User: The target is the VapC45 PIN like domain-containing protein from Streptomyces.

Target sequence: MRGLPPLRLFLDRSTNGDDFVKGVKRLCPDTVSIGERYGVRAAENVGDETWLAETAAEGRICVGADKKILSSSRPTEIAAVLKHRARYLVYANNNLRTVDQLRIFNGLLPDIRELTGTPGPWAYTMSQHGLILTTREELEQRLIRAAERMGMRPQG

Starting minibinder: KTEEEEKKAFIKALKLIVEVVPFANPGSIKDYEKWLKFAKKYAKKYPDDKELLELVKELEKLLKKK

Predicted structure:
């Protein structure tokens, strides 16, 4: 039979709420949350490099609701995505109720299933209007800008 | 906010760049080379910092392979 690899997800700390996890599993049974992977208490402190490396190796697409996760203020996370060729879906709106998050995810599910055949690294922003791509080149530019800022400080 | 904290932040940034360059998009290589020039200038301020100097040499080596 053909087609695309099956959809397998990882839900990060920003999407680890019980109702959201249950709802996503009804839509995509092969889903693991960060709390399930590492235990609820340990999940608060596990390093981004660790879970990004492991989930990418398993062919999982990551899901989160913190739109700053791959901004230039988070160079360690960007580097990990680039290094491990991770694939990321991030909600555009941080303030959604769980029911709205699930409705958006369900509406995008056909498009998300198409992405299983597209190798990382990439990120898409999810909204009720669709998916908006952040390319590998843009992620690299964000990392370079962050690195330049880390070396440039005003004189005291 | 101290000079030592600024240098540690720069070393962290350099480590991140070194980790990513082996996987870099070919179209981005010129951007990494520009950053290497900046890093070399920065490293001249701290000729005693072995870690900083070795990271700059490693980045240069990695970029020459591209």
């Amino acid at each position: 039979m053909r087609g695309l690899p099956p959809l397998r997800l990882f839900l990060d700390r920003s999407t680890n709420g019980d109702d959201f996890v249950k709802g996503v599993k009804r839509l995509c049974p092969d889903t693991v949350s960060i709390g399930e992977r590492y235990g609820v208490r340990a999940a608060e402190n596990v390093g981004d490099e660790t879970w990004l490396a492991e989930t990418a190796a398993e062919g999982r697409i990551c899901v989160g609701a913190d739109k700053k996760i791959l901004s230039s203020s988070r160079p360690t996370e960007i580097a990990a995505v680039l290094k491990h060729r991770a694939r990321y879906l991030v909600y555009a709106n941080n303030n959604l109720r769980t029911v709205d998050q699930l409705r958006i995810f369900n509406g995008l599910l056909p498009d998300i299933r198409e992405l299983t055949g597209t190798p990382g690294p990439w990120a898409y922003t999810m909204s009720q209007h669709g998916l908006i791509l952040t390319t590998r080149e843009e992620l690299e530019q964000r990392l370079i800008r962050a690195a330049e800022r880390m070396g440039m400080r005003p004189q005291g | 906010k101290t000079e030592e904290e600024e240098k540690k932040a720069f070393i962290k940034a350099l480590k991140l760049i070194v980790e990513v360059v082996p996987f870099a998009n070919p179209g981005s290589i010129k951007d990494y080379e520009k950053w290497l020039k900046f890093a070399k200038k920065y490293a001249k301020k701290y000729p005693d910092d072995k870690e900083l100097l070795e990271l700059v040499k490693e980045l240069e080596k990695l970029l020459k392979k591209k």

All structures and mutation effects here are inferred from computer predictions, not measured. In the first round, what does changing the binder's Ala13 to Gly do?

Reply: It is predicted to strengthen binding, so this design becomes the parent, the base for further mutations. Alanine rests against the target's Ala147 and Met150, while glycine only grazes them. The contacts alone don't explain the gain.

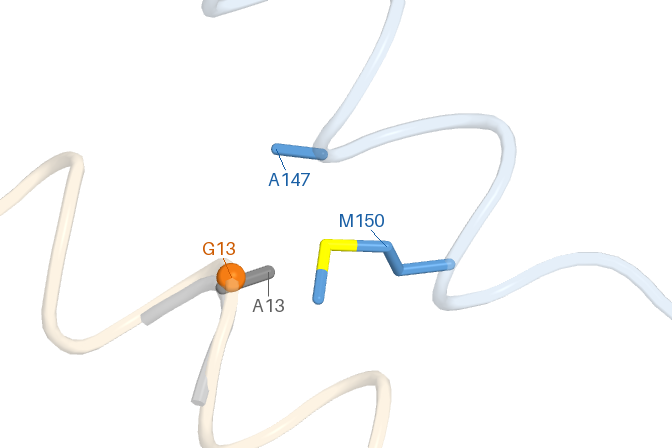
Ala13 to Gly, with the old residue gray, the new one orange, and target Ala147 and Met150 blue. The close-ups each come from a single predicted structure, whose polar contacts are dashed; the discussion ignores those that don't recur across predictions.

User: What about Ala9 to Leu with Phe38 to Thr?

Reply: Predicted affinity is much lower. In the binder's first helix, Leu9 meets target Met150, which alanine hardly reaches. In the second, Thr38 keeps phenylalanine's contact with target Met152, though it is smaller and more polar. Either mutation could be responsible.

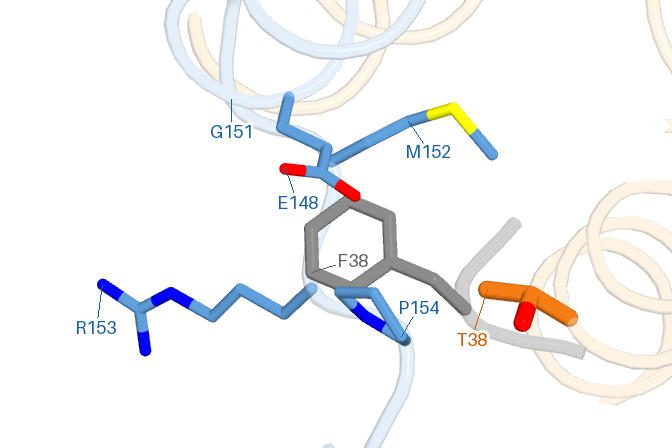
Phe38 to Thr, near target Glu148, Gly151 and Met152.

User: And Asp31 to Val?

Reply: This is predicted to weaken binding. Asp31, on the second helix, hydrogen-bonds to target Gln141. Valine's side chain cannot, and leans on target Ile144 instead. The binder's Ile17 also loses target Leu143 and Ile144, so the cost may extend beyond one bond.

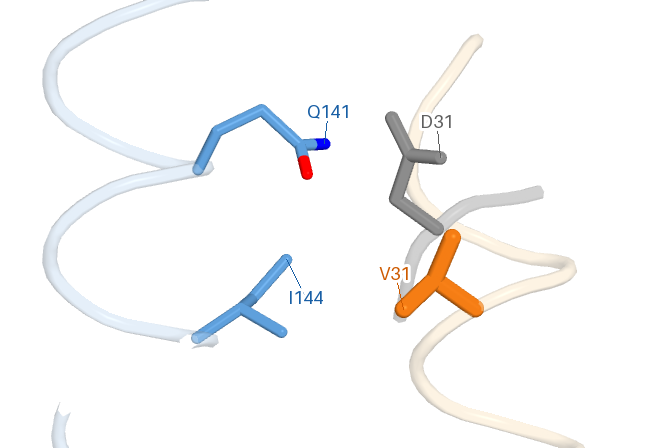
Asp31 to Val, with target Gln141 and Ile144.

User: How do Glu6 to Asp and Tyr32 to Phe fare together?

Reply: Predicted affinity is higher, and both enter the parent. Asp6 keeps the first helix's salt bridge to target Arg153 and now nestles against target Gly151. Phe32 gives up tyrosine's hydrogen bond to target Glu140 but still covers it and Ile144, suggesting the hydroxyl is dispensable. Neither mutation can be credited alone.

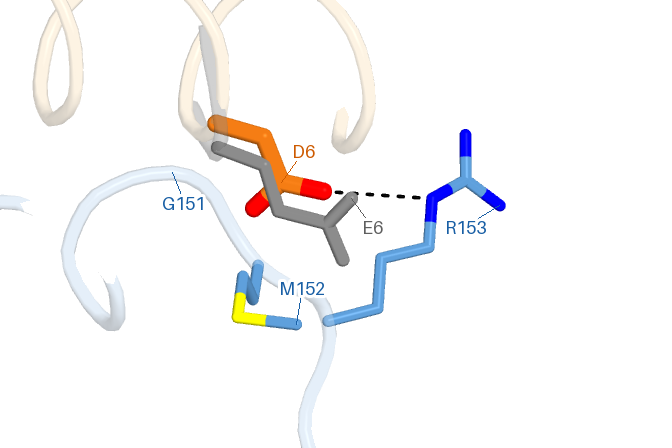
Glu6 to Asp, beside target Gly151, Met152 and Arg153.

User: What does Asp31 to Val do in this parent?

Reply: It is predicted to weaken binding sharply. The parent's aspartate hydrogen-bonds to target Gln141, whereas the mutant cannot be placed reliably on the target. That again suggests this polar contact matters.

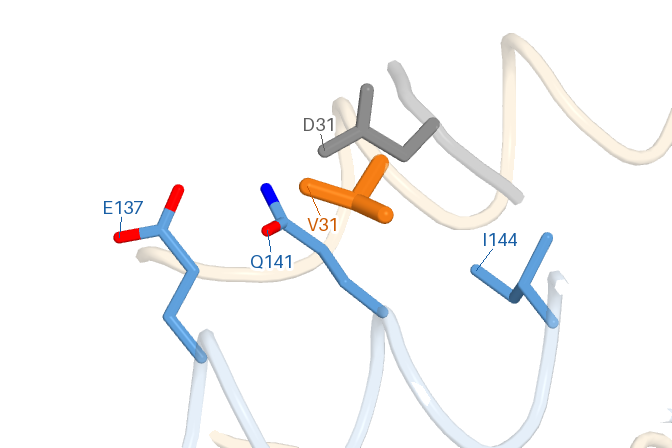
Asp31 to Val, among target Glu137, Gln141 and Ile144.

User: Next is Lys12 to Leu with Asp31 to Arg. What happens?

Reply: The pair has lower predicted affinity. Leu12 lies against target Met150, as lysine does. Arg31 still touches target Gln141 but lacks the hydrogen bond, a plausible cause that this round doesn't isolate.

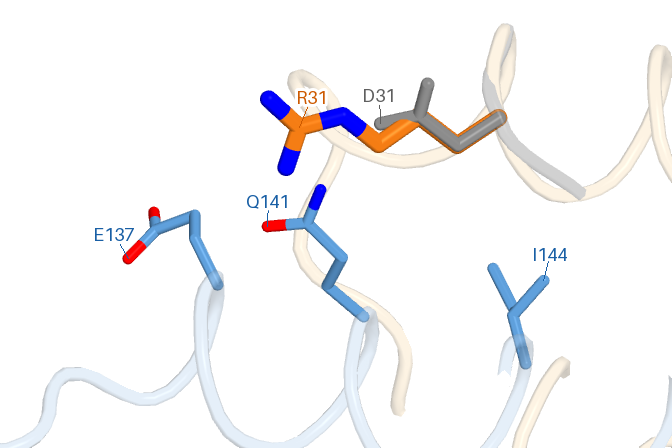
Asp31 to Arg, with target Glu137, Gln141 and Ile144.

User: What of Ile17 to Met plus Val20 to Ile?

Reply: Predicted affinity is far lower, with no dependable bound arrangement. In the parent, these first-helix residues fill a hydrophobic patch: Ile17 meets target Leu143, Ile144 and Ala147, and Val20 meets target Ala79, Leu82 and Leu143. Both replacements are also hydrophobic, so shape probably matters.

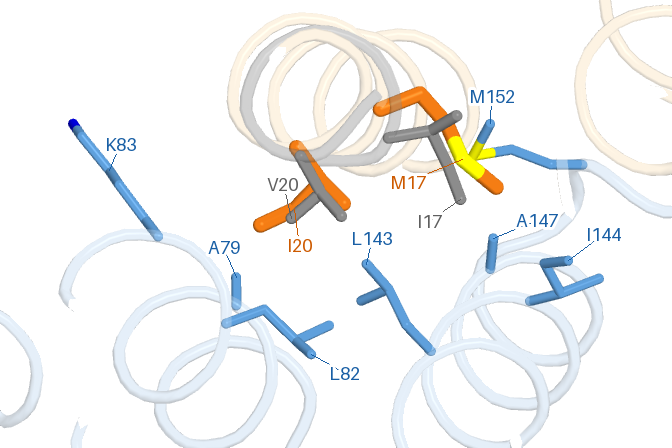
Ile17 to Met and Val20 to Ile, facing target Ala79, Leu82, Leu143, Ile144 and Ala147.

User: And Leu16 to Tyr?

Reply: It is predicted to weaken binding greatly. Leu16, on the first helix, sits among target Pro75, Thr76, Ala79 and Leu143. Tyrosine keeps these, reaches target Met150 and hydrogen-bonds to Thr76. Added contacts don't explain a loss, though the rigid ring may fit poorly.

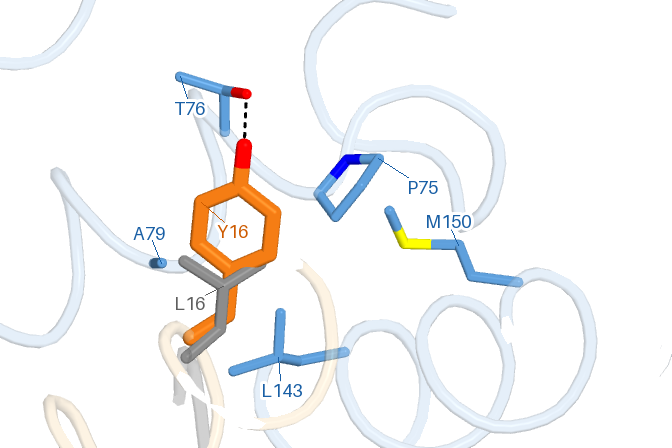
Leu16 to Tyr, among target Pro75, Thr76, Ala79, Leu143 and Met150.

User: What does Ala24 to Ser do?

Reply: Predicted affinity ends up much lower. Either residue, in the loop between the binder's first two helices, only brushes target Arg136 and Glu140. The contacts offer no clear cause; perhaps the hydroxyl disturbs the loop's shape.

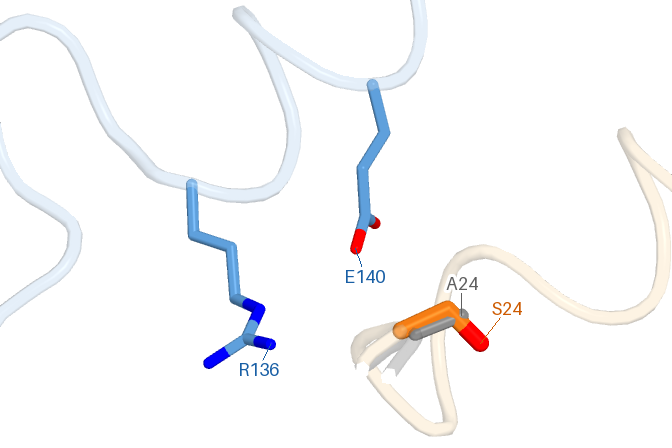
Ala24 to Ser, near target Arg136 and Glu140.

User: How about Ser28 to Ile?

Reply: Binding is predicted to weaken severely, and no trustworthy complex emerges. Ser28, on the second helix, hydrogen-bonds to target Glu140. Isoleucine removes the donor and would put greasy bulk beside a charged group, which likely explains the loss.

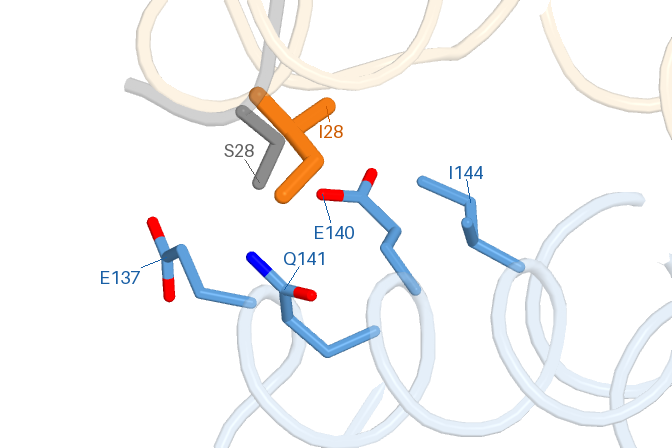
Ser28 to Ile, with target Glu137, Glu140, Gln141 and Ile144.

User: And Ile17 to Phe with Phe38 to Lys?

Reply: Together they give far lower predicted affinity. Phe17 retains target Leu143, Ile144 and Ala147, and Lys38 turns a faint contact with target Glu148 into a salt bridge. However, the binder's Trp35 loses target Ile144, possibly crowded by the new ring.

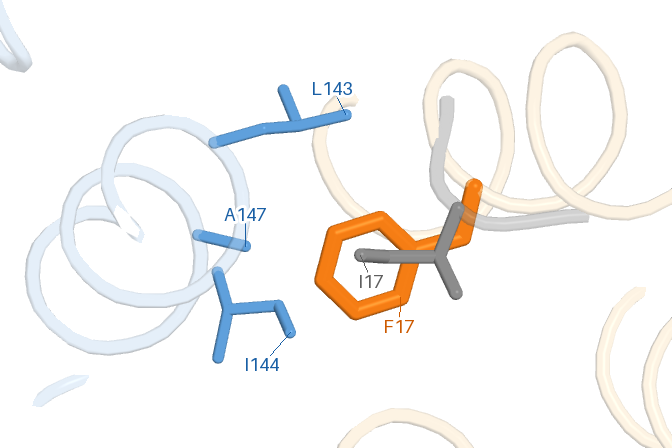
Ile17 to Phe, against target Leu143, Ile144 and Ala147.

User: What follows from Ala24 to Asn and Trp35 to Lys?

Reply: They are predicted to weaken binding drastically, leaving the binder's placement uncertain. Trp35 spreads from the second helix across target Ile144, Ala147 and Glu148, and slender, charged lysine is unlikely to replace that surface. Yet binder position 24 is sensitive even to serine, so either could be responsible.

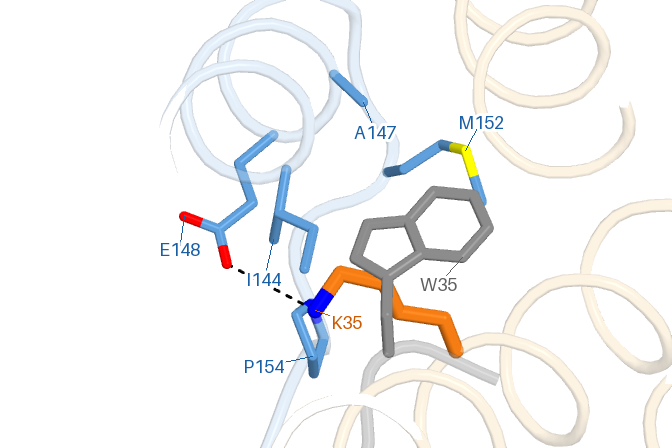
Trp35 to Lys, near target Ile144, Ala147 and Glu148.

User: What about Phe23 to Val?

Reply: Predicted affinity is higher, and Val23 joins the parent. This loop position loses its contact with target Lys83 but keeps its backbone hydrogen bond to target Arg136. The ring seems unnecessary, though the contacts don't show why removing it helps.

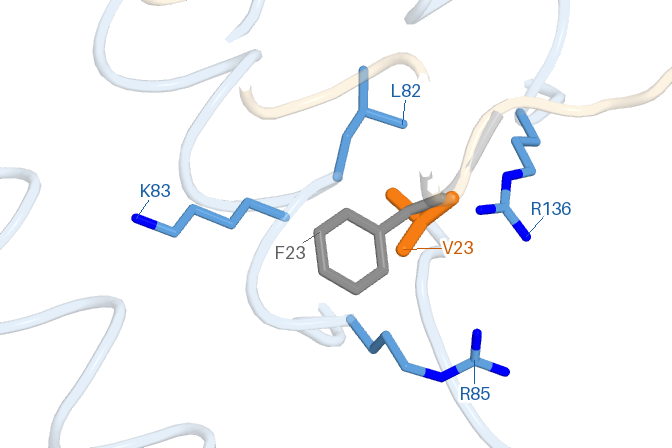
Phe23 to Val, with target Leu82, Lys83, Arg85 and Arg136.

User: How does Leu16 to Tyr fare alongside Asp31 to Asn?

Reply: The combination is predicted to weaken binding greatly. Tyr16 again adds target Met150 and a hydrogen bond to target Thr76. Asn31 removes a negative charge near target Glu137 but loses the bond to target Gln141. Tyrosine is already costly alone, so asparagine's share is unclear.

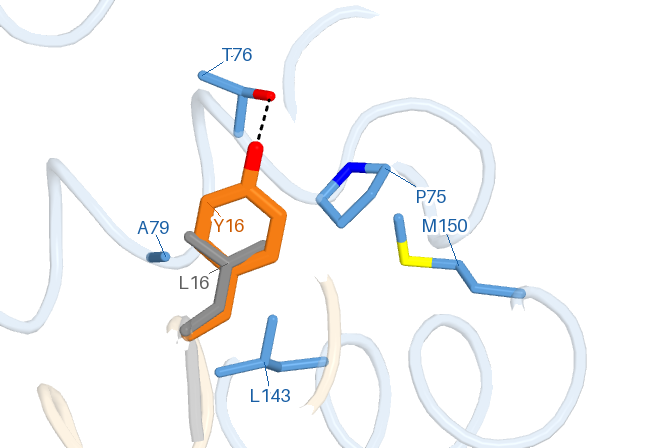
Leu16 to Tyr, beside target Pro75, Thr76, Ala79, Leu143 and Met150.

User: And Leu16 to Phe?

Reply: Predicted affinity is again much lower. Phenylalanine gains target Met150 but loses target Ala79. Since rings with and without a hydroxyl both fare badly, this site probably prefers leucine's smaller, branched shape.

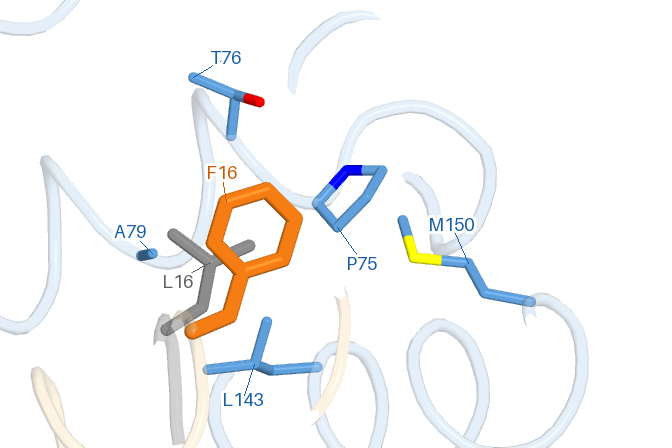
Leu16 to Phe, among target Pro75, Thr76, Ala79, Leu143 and Met150.

User: What does Glu19 to Tyr do?

Reply: It is predicted to weaken binding steeply, with no reliable placement. Glu19, on the first helix, only skims target Lys83, so its direct contacts don't account for the drop.

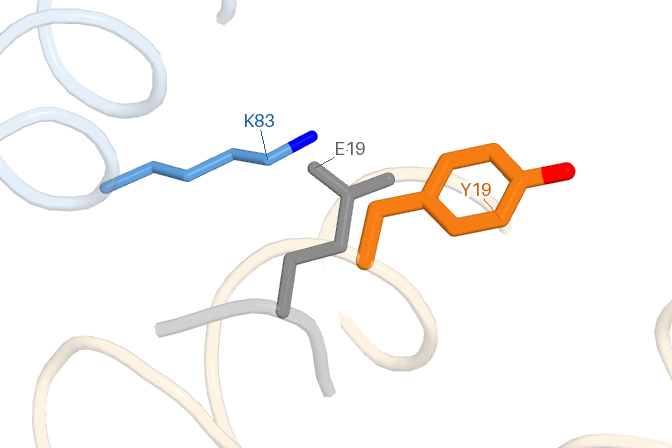
Glu19 to Tyr, near target Lys83.

User: How about Leu16 to Gln with Phe32 to Leu?

Reply: Predicted affinity is far lower, and the bound structure is unresolved. Glutamine would bring a polar amide to leucine's largely nonpolar site around target Pro75, Ala79 and Leu143. Leu32 removes the ring covering target Glu140 and Ile144. Their effects can't be separated.

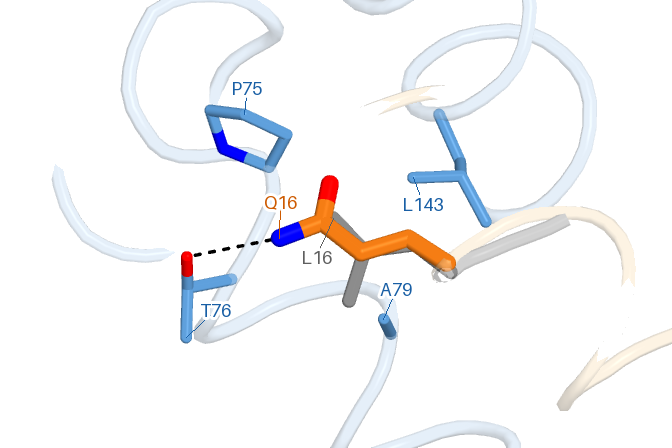
Leu16 to Gln, with target Pro75, Thr76, Ala79 and Leu143.

User: And Lys34 to Arg?

Reply: Predicted affinity is essentially unchanged, so the parent keeps lysine. This second-helix residue has no lasting target contact, and arginine, with the same charge, only grazes target Glu148.

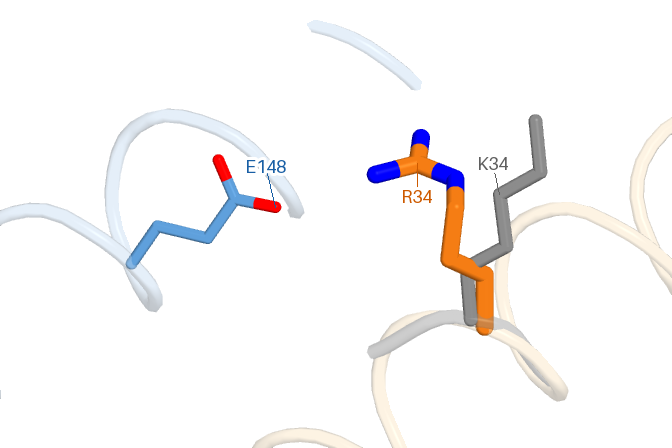
Lys34 to Arg, near target Glu148.

User: What happens with Val23 to Asp and Trp35 to Phe?

Reply: They are predicted to strengthen binding, and both are kept. Asp23 preserves the backbone bond to target Arg136 and adds a salt bridge to target Arg85. Phe35 covers target Ile144, Ala147 and Glu148 as tryptophan does, while the binder's Phe38 gains target Gly151. The charge pairing is a plausible contributor, but neither mutation is tested alone.

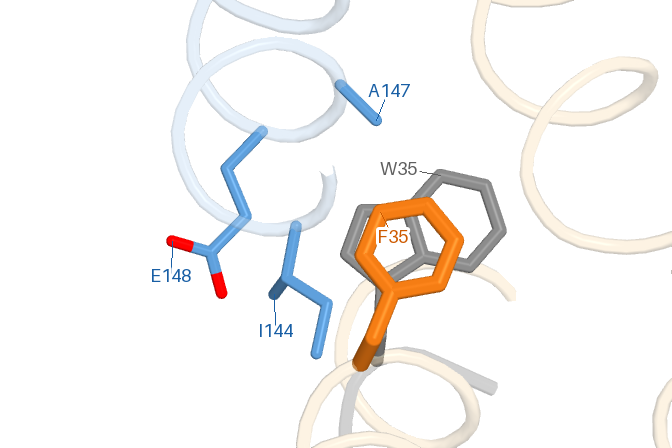
Trp35 to Phe, against target Ile144, Ala147 and Glu148.

User: Which design is best overall?

Reply: The one carrying Glu6 to Asp, Ala13 to Gly, Phe23 to Asp, Tyr32 to Phe and Trp35 to Phe. Its predicted affinity is far higher than the starting design's, and its interface is modelled with confidence.

Final sequence: KTEEEDKKAFIKGLKLIVEVVPDANPGSIKDFEKFLKFAKKYAKKYPDDKELLELVKELEKLLKKK

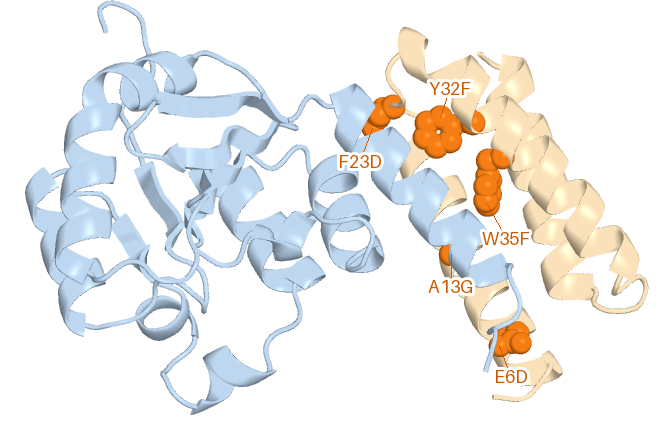
The final complex, with the target pale blue, the binder pale orange and the changed side chains as orange spheres.

User: What does this target want from a binder?

Reply: The predictions favor a closely fitted hydrophobic core. Binder Leu16, Ile17 and Val20 supply branched aliphatic side chains to the target patch around Ala79, Leu143 and Ala147, with glycine preferred over alanine nearby at binder position 13. Aromatic Phe32 and Phe35 flank target Ile144.

Around that core, they favor short polar side chains: binder Ser28 for target Glu140, Asp31 for target Gln141, and probably Asp23 for target Arg85. The binder's loop adds backbone hydrogen bonds from Asp23 to target Arg136 and from Asn25 to target Glu140.

In the binder, the predictions argue against rings at 16, hydrophobic replacements at 28 or 31, serine at 24 and tyrosine at 19. Changes at 17, 20 and 38, and lysine at 35, also look risky, although they appear only in pairs. An extra hydrogen bond or salt bridge does not by itself ensure higher predicted affinity.